# Substitutions in a nanobody against ribosomal protein L9

The target is 50S ribosomal protein L9 from Mycoplasmatota.

Target sequence: MKKLKSEIDGKKVTLGIQIGQDGKLFGAVTTKQIVEAFEQVHHILIDKKKVELSSDINSVGIYTATVQLHKDIKAQFEVHIIEK

Starting nanobody, numbered sequentially along the chain: QVQLAETGGGLVQPGGARTLSCAASESVSSLVGVGWYRQAPGKPRELVAEIFSKGLIFYGDSLKGRFTISRDNAANTVNLQMNNLAPEDTALYYCNAVGWVNGIAMQYWGQGTQVTVSS

Predicted starting complex, target first:
Amino acid sequence: MKKLKSEIDGKKVTLGIQIGQDGKLFGAVTTKQIVEAFEQVHHILIDKKKVELSSDINSVGIYTATVQLHKDIKAQFEVHIIEK
Amino acid sequence: QVQLAETGGGLVQPGGARTLSCAASESVSSLVGVGWYRQAPGKPRELVAEIFSKGLIFYGDSLKGRFTISRDNAANTVNLQMNNLAPEDTALYYCNAVGWVNGIAMQYWGQGTQVTVSS
Repeated sequence: MKKLKSEIDGKKVTLGIQIGQDGKLFGAVTTKQIVEAFEQVHHILIDKKKVELSSDINSVGIYTATVQLHKDIKAQFEVHIIEK
Repeated sequence: QVQLAETGGGLVQPGGARTLSCAASESVSSLVGVGWYRQAPGKPRELVAEIFSKGLIFYGDSLKGRFTISRDNAANTVNLQMNNLAPEDTALYYCNAVGWVNGIAMQYWGQGTQVTVSS
């Protein structure tokens, strides 16, 4: 778990999302999409049920995902939401 | 496979300025985004700035408006202008690029360039 924490901490994923007319995201960004992108880029499998976001994703920006790996072990990575 | 080369690091006096440049093996305008990260000893890597092909720019929270990122398409570089440098800015600065590969936003990292402020 401590090894896995060190492999996740400080990592980044970028998701390109379609933007509506008012600049809001066209559709929801889910934890499923985030962990799938993380696996595709970093080849690390994360249980989406163990992921919490710093806030709801409703616009482009930088968000923090926290992964509960163990009772006392958490890891954090960045989620960058940009216009596709 | 995108290759990145950082230049512009070195020793700088406090209050000084420095420009870092990141050259890419592909056109920087065709990449999704190019940015700068930094890592000081014993600290996690942190975002400094990122510029995207569609013009969106992100800055890290700790910069206090002292740094400016820009893209120079003619030179094919992404540059970080750093002003009013302080010892807390001492770090290894990494270029990062994001490109689409089969619908996946893949990332590429440079080797880093050291910026050392004071002493």

All structures and binding effects here are computed predictions, not experimental measurements.

## Round 1: Glu50 to Ser and Phe52 to Pro

The starting design is the first baseline. In its CDR2, Glu50 forms a salt bridge with target Lys12 and a hydrogen bond with target His80, while Phe52 rests against target Ile82. If Glu50 to Ser and Phe52 to Pro were the only differences, would predicted binding remain the same?

Prediction: No, it would fall sharply, so both are dropped.

The variant has no reliable placement on the target. Proline removes an aromatic ring and may distort the backbone, but the two effects cannot be separated from that of serine.

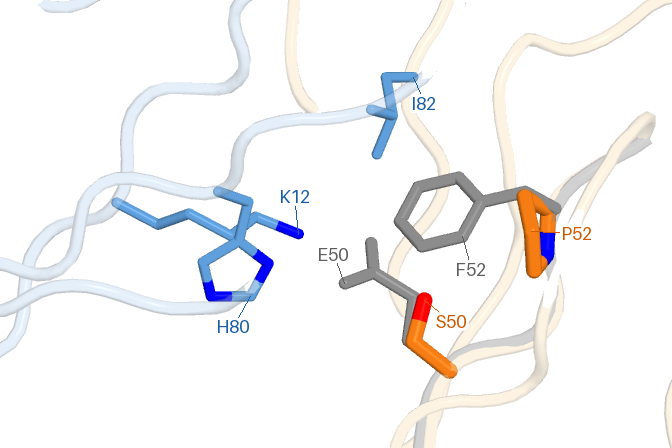
Glu50 to Ser and Phe52 to Pro, overlaid on the earlier pose near target Lys12, His80 and Ile82, with old side chains gray, new ones orange and target residues blue. Only one of the repeated predictions is pictured each time, with dashes for its possible hydrogen bonds; the text goes by what most predictions agree on, which may be fewer bonds.

## Round 2: Ile104 to Arg

Ile104, in the binder's CDR3, lies against Gln40 on a target helix. Does the Ile104 to Arg variant retain less predicted affinity than the baseline?

Prediction: Yes, far less, and Ile104 stays.

No dependable bound structure emerges. A long, charged side chain probably suits this spot less well than a compact hydrophobic one.

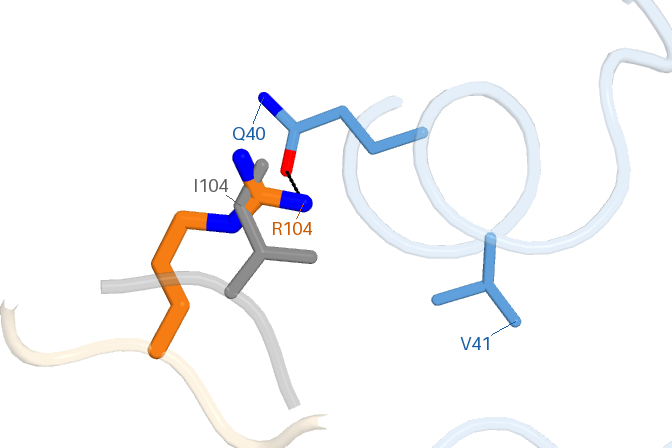
Ile104 to Arg beside target Gln40 and Val41.

## Round 3: Glu50 to Met

Binder Glu50 pairs with Lys12 and His80, both on target strands. How would you categorise Glu50 to Met: affinity-enhancing, affinity-reducing or affinity-neutral?

Prediction: Affinity-enhancing. This variant becomes the baseline.

Met50 only grazes those residues, while the binder's framework Tyr37 gains a hydrogen bond to target Glu78. Burying a carboxylate means stripping away its water, and that may cost more here than the salt bridge repays.

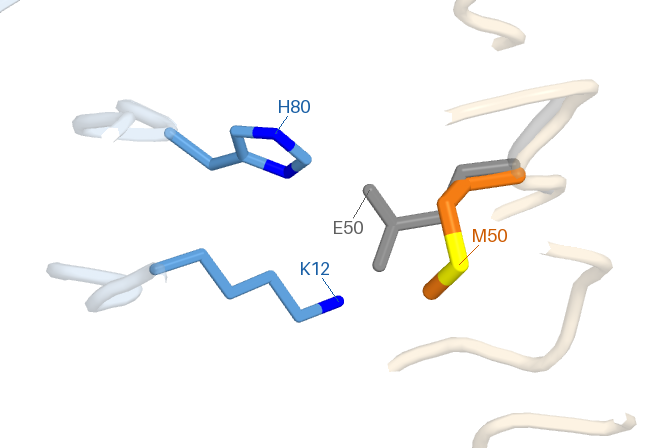
Glu50 to Met beside target Lys12 and His80.

## Round 4: Trp100 to Thr

Trp100, in CDR3, covers Gly16 on a target strand. With Trp100 to Thr as the only difference from the baseline, would predicted binding hold steady?

Prediction: No, it would drop steeply. Trp100 is kept.

The complex cannot be modelled with confidence. Glycine leaves the backbone exposed for a flat ring to lie on, and threonine is probably too small to take over that role.

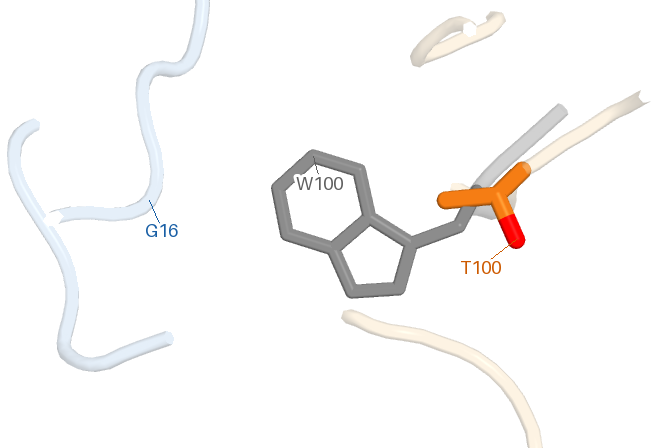
Trp100 to Thr, overlaid on the earlier pose near target Gly16.

## Round 5: Leu56 to Phe and Val98 to Ile

Leu56, in CDR2, nestles against target Val60 and Ile82, while Val98, in CDR3, brushes target Lys12 and Thr14. Does a variant with Leu56 to Phe and Val98 to Ile retain less predicted affinity than the baseline?

Prediction: Yes, much less. Neither is carried forward.

The binding arrangement becomes uncertain. Both substitutions add bulk, so crowding is plausible, though this round cannot say where.

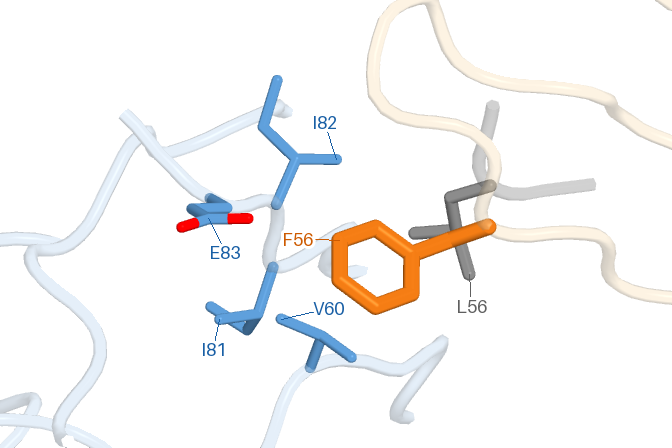
Leu56 to Phe near target Val60, Ile82 and Glu83.

## Round 6: Ile104 to Val

Binder Ile104 touches target Gln40. Is Ile104 to Val expected to enhance affinity, reduce it or be neutral?

Prediction: About neutral, so the baseline stands.

Val104 still reaches Gln40. Both side chains are branched and hydrophobic, and isoleucine's extra carbon seems to add little.

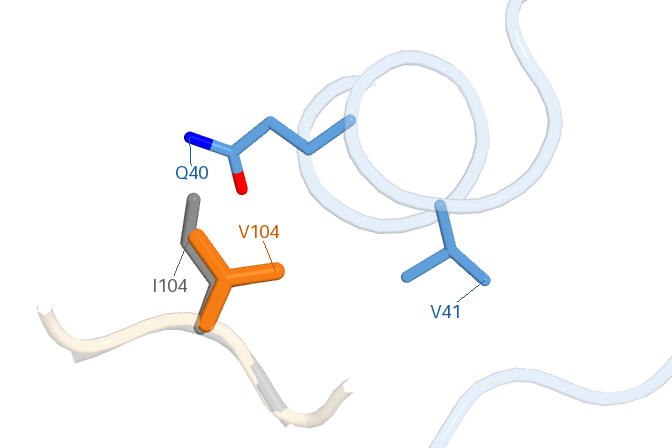
Ile104 to Val beside target Gln40 and Val41.

## Round 7: Phe52 to Tyr

The ring of binder Phe52 meets target Ile82. If Phe52 to Tyr were the only change to the baseline, would predicted binding remain the same?

Prediction: No, it would increase. Tyr52 joins Met50 in the new baseline.

Tyr52 keeps the Ile82 contact and also touches and hydrogen-bonds to target Thr14 and His80. Elsewhere, binder Met106 settles against target Val41, although binder Tyr37 loses its hydrogen bond to target Lys12 and binder Phe58 leaves Ile82. The added hydroxyl probably helps by linking polar groups on two target strands while the ring stays in place.

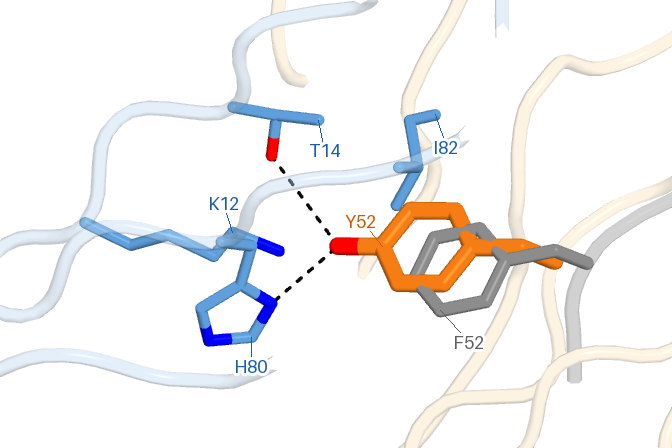
Phe52 to Tyr among target Lys12, Thr14, His80 and Ile82.

## Round 8: Asn102 to Arg and Ile104 to Val

In CDR3, Asn102 has no lasting contact with the target, and Ile104 leans on target Gln40. Does the variant with Asn102 to Arg and Ile104 to Val retain less predicted affinity than the baseline?

Prediction: No, it retains about the same. The baseline is unchanged.

Arg102 finds no stable partner, and Val104 keeps the Gln40 contact, so the target probably meets much the same surface.

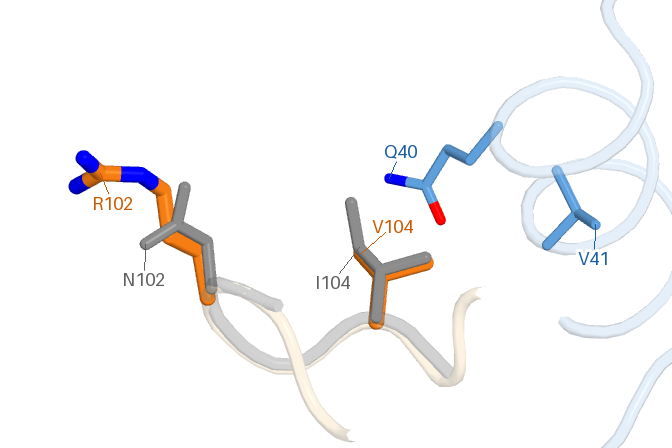
Asn102 to Arg and Ile104 to Val, with target Gln40 and Val41.

## Round 9: Gln107 to Met

Gln107, in CDR3, hydrogen-bonds to the backbone of target Lys12 and sits against both that residue and target Val41. Where does Gln107 to Met belong: affinity-enhancing, affinity-reducing or affinity-neutral?

Prediction: Affinity-reducing, so Gln107 remains.

Met107 still touches Lys12 but loses the hydrogen bond and the Val41 contact. Methionine is similar in length but lacks the amide, which likely anchors this part of the loop to the target strand.

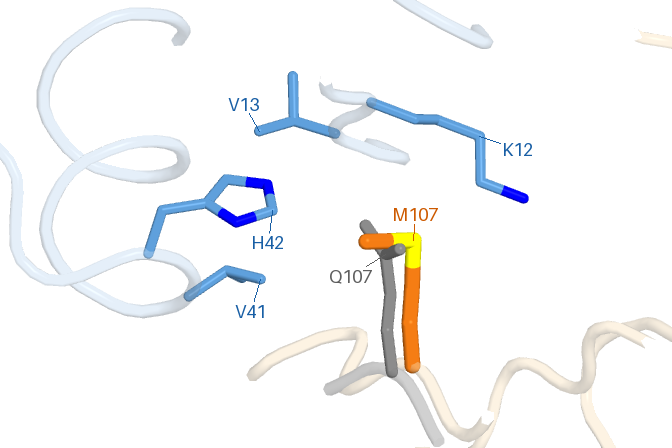
Gln107 to Met among target Lys12, Val13, Val41 and His42.

## Round 10: Ile104 to Val

Binder Ile104 still contacts target Gln40. If Ile104 to Val alone distinguished a variant from the Tyr52 baseline, would predicted binding remain the same?

Prediction: Yes, roughly. The baseline keeps isoleucine.

Valine again maintains the contact, suggesting that Arg102 is not masking a cost in round 8.

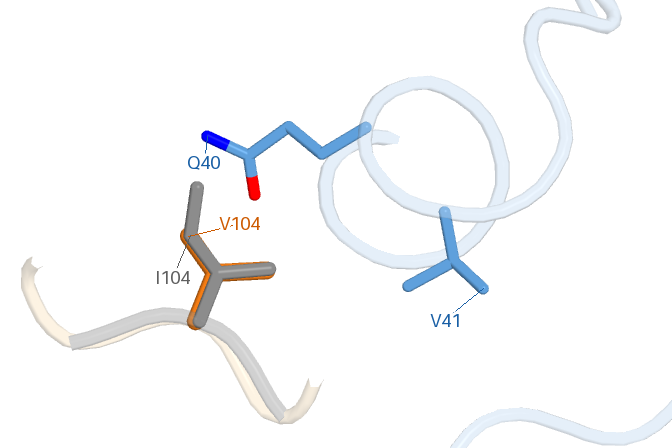
Ile104 to Val next to target Gln40 and Val41.

## Round 11: Ser53 to Arg and Trp100 to Tyr

Ser53, in CDR2, makes no persistent target contact, while binder Trp100 lies over target Gly16. Does the variant with Ser53 to Arg and Trp100 to Tyr retain less predicted affinity than the baseline?

Prediction: No, it holds more. Both substitutions enter the baseline.

Arg53 also has no consistent partner, and Tyr100 only skims Gly16. Binder Phe58 regains target Ile82, while binder Lys54 loses its hydrogen bond to the backbone of target Lys84. These shifts do not clearly explain the gain, and neither substitution can be credited alone.

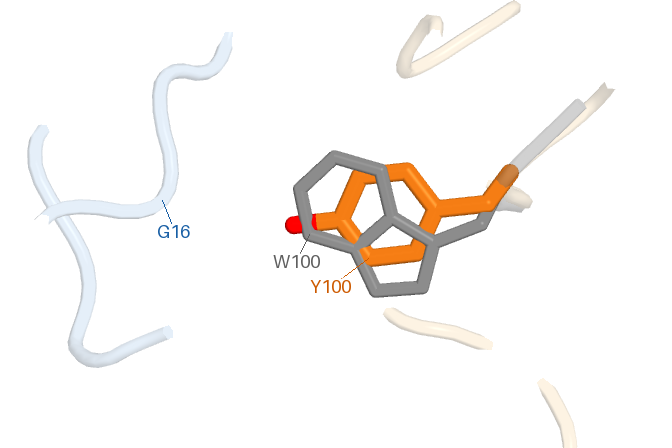
Trp100 to Tyr beside target Gly16.

## Round 12: Ile104 to Val

In the baseline carrying Arg53 and Tyr100, binder Ile104 remains against target Gln40. In this setting, is Ile104 to Val predicted to be affinity-enhancing, affinity-reducing or affinity-neutral?

Prediction: Essentially affinity-neutral, and it is not adopted.

Val104 preserves the Gln40 contact. The similar result across baselines suggests that either compact side chain is enough.

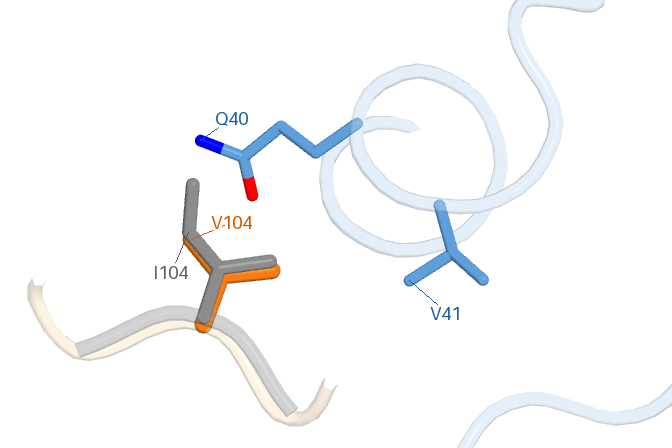
Ile104 to Val near target Gln40 and Val41.

## Round 13: Asn102 to Arg

Binder Asn102 does not steadily engage the target. If Asn102 to Arg were the only difference from the baseline, would predicted binding remain the same?

Prediction: Yes, about the same. Asn102 stays.

Arg102 makes no lasting contact either. The position probably faces solvent, where added length and charge matter little.

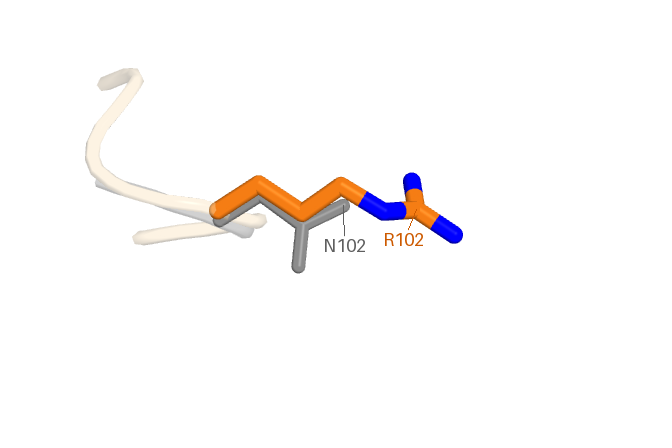
Asn102 to Arg, with no target residue close enough to be drawn.

## Round 14: Leu56 to Phe

Binder Leu56 fits against Val60 on a target loop and Ile82 on a target strand. Does the Leu56 to Phe variant retain less predicted affinity than the baseline?

Prediction: Yes, it retains less, and leucine is kept.

Phe56 holds on to Val60 but trades Ile82 for target Glu83. The rigid ring apparently fits this hydrophobic patch less well than leucine does. That may also contribute to the larger loss in round 5, which involves Ile98 and a different baseline.

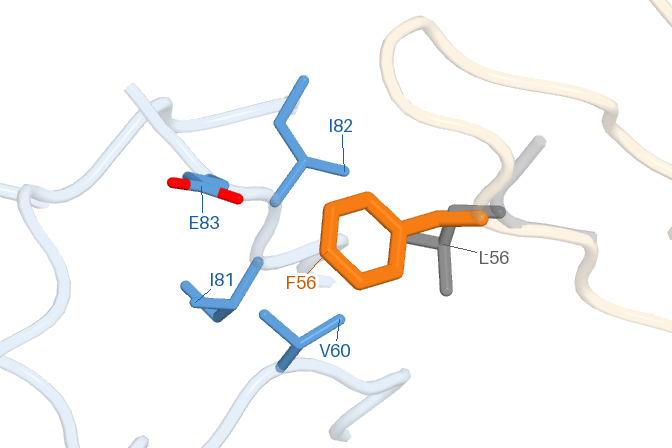
Leu56 to Phe among target Val60, Ile82 and Glu83.

## Round 15: Tyr100 to Lys

Binder Tyr100 makes only light contact with target Gly16. Would you class Tyr100 to Lys as affinity-enhancing, affinity-reducing or affinity-neutral?

Prediction: Affinity-reducing. The baseline keeps Tyr100.

Lys100 has no steady hold on the target. Further along CDR3, Ala105, Met106 and Gln107 lose their packing against target Thr14, Val41 and Lys12 respectively, although binder Lys54 recovers its bond to the target Lys84 backbone. Taken with the threonine result, this suggests that a ring at position 100 helps to seat the whole loop.

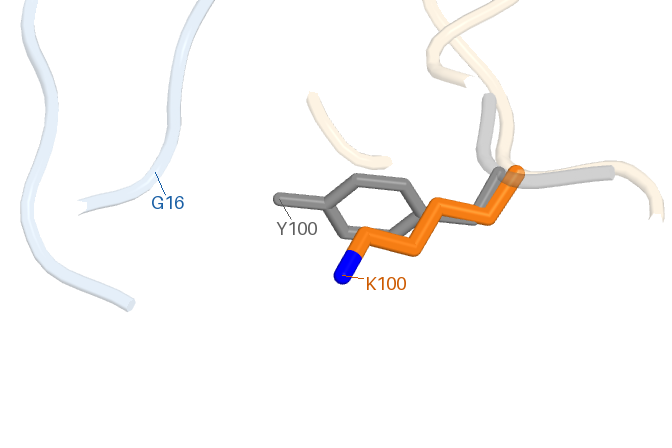
Tyr100 to Lys beside target Gly16.

## Round 16: Asn96 to Lys

Asn96, in CDR3, hydrogen-bonds to target Lys12. If Asn96 to Lys were the sole change, would predicted binding match the baseline's?

Prediction: No, it would decrease greatly, so Asn96 stays.

No convincing complex is found. Lysine probably replaces a hydrogen-bond acceptor with a longer side chain whose positive charge repels Lys12.

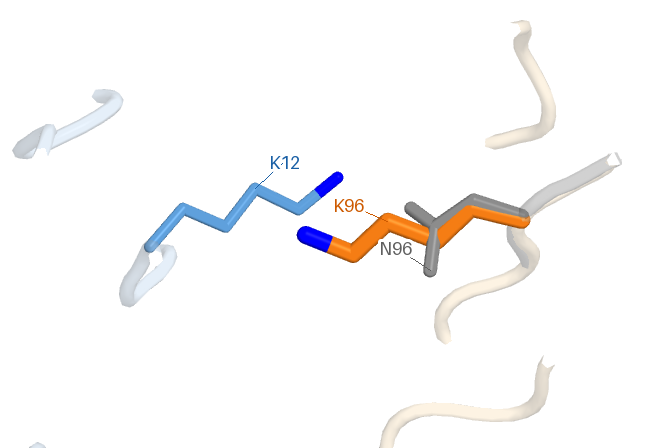
Asn96 to Lys, overlaid on the earlier pose near target Lys12.

## Round 17: Tyr52 to Phe

Binder Tyr52 hydrogen-bonds to target Thr14 and His80 and lies against both of them and Ile82. Does the Tyr52 to Phe variant retain less predicted affinity than the baseline?

Prediction: Yes, far less. Tyr52 is kept.

The nanobody no longer has a well-defined position on the target. Losing the hydroxyl is the likely cause, in agreement with round 7. Yet earlier designs dock with Phe52, so the size of the loss may depend on the intervening changes at positions 53 and 100.

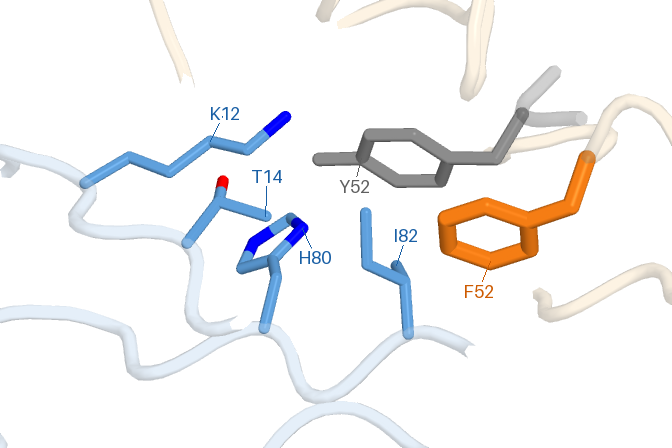
Tyr52 to Phe among target Lys12, Thr14, His80 and Ile82.

## What this target wants from a binder

The best design is the baseline from round 11, carrying Glu50 to Met, Phe52 to Tyr, Ser53 to Arg and Trp100 to Tyr. Its interface is confidently modelled, and it is predicted to bind far better than the start.

Final sequence: QVQLAETGGGLVQPGGARTLSCAASESVSSLVGVGWYRQAPGKPRELVAMIYRKGLIFYGDSLKGRFTISRDNAANTVNLQMNNLAPEDTALYYCNAVGYVNGIAMQYWGQGTQVTVSS

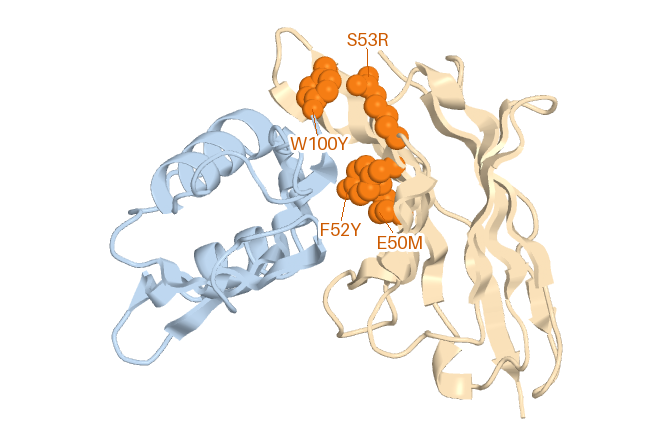
The whole final complex, with the target pale blue, the binder pale orange and the side chains that differ from the start as orange spheres.

In CDR2, the predictions favor tyrosine at position 52, offering both a ring and a hydroxyl to the patch formed by target Thr14, His80 and Ile82. They prefer leucine at 56, against target Val60 and Ile82, and methionine over glutamate at 50. Untested binder residues add support: Phe58 spans target Gly61, Ile62, His80 and Ile82, Lys54 forms a salt bridge with target Glu83, and framework Tyr37 and Leu47 meet target Glu78 and His80 respectively.

In CDR3, they favor neutral amides at 96 and 107 that hydrogen-bond to target Lys12, an aromatic ring at 100, and isoleucine or valine at 104 against target Gln40. Position 102 accepts asparagine or arginine, and the separate value of Arg53 is unknown.

The predictions argue against positive charge at binder positions 96, 100 and 104, threonine at 100, phenylalanine at 56, and the paired Ser50 and Pro52. They also favor keeping both the amide of Gln107 and the hydroxyl of Tyr52.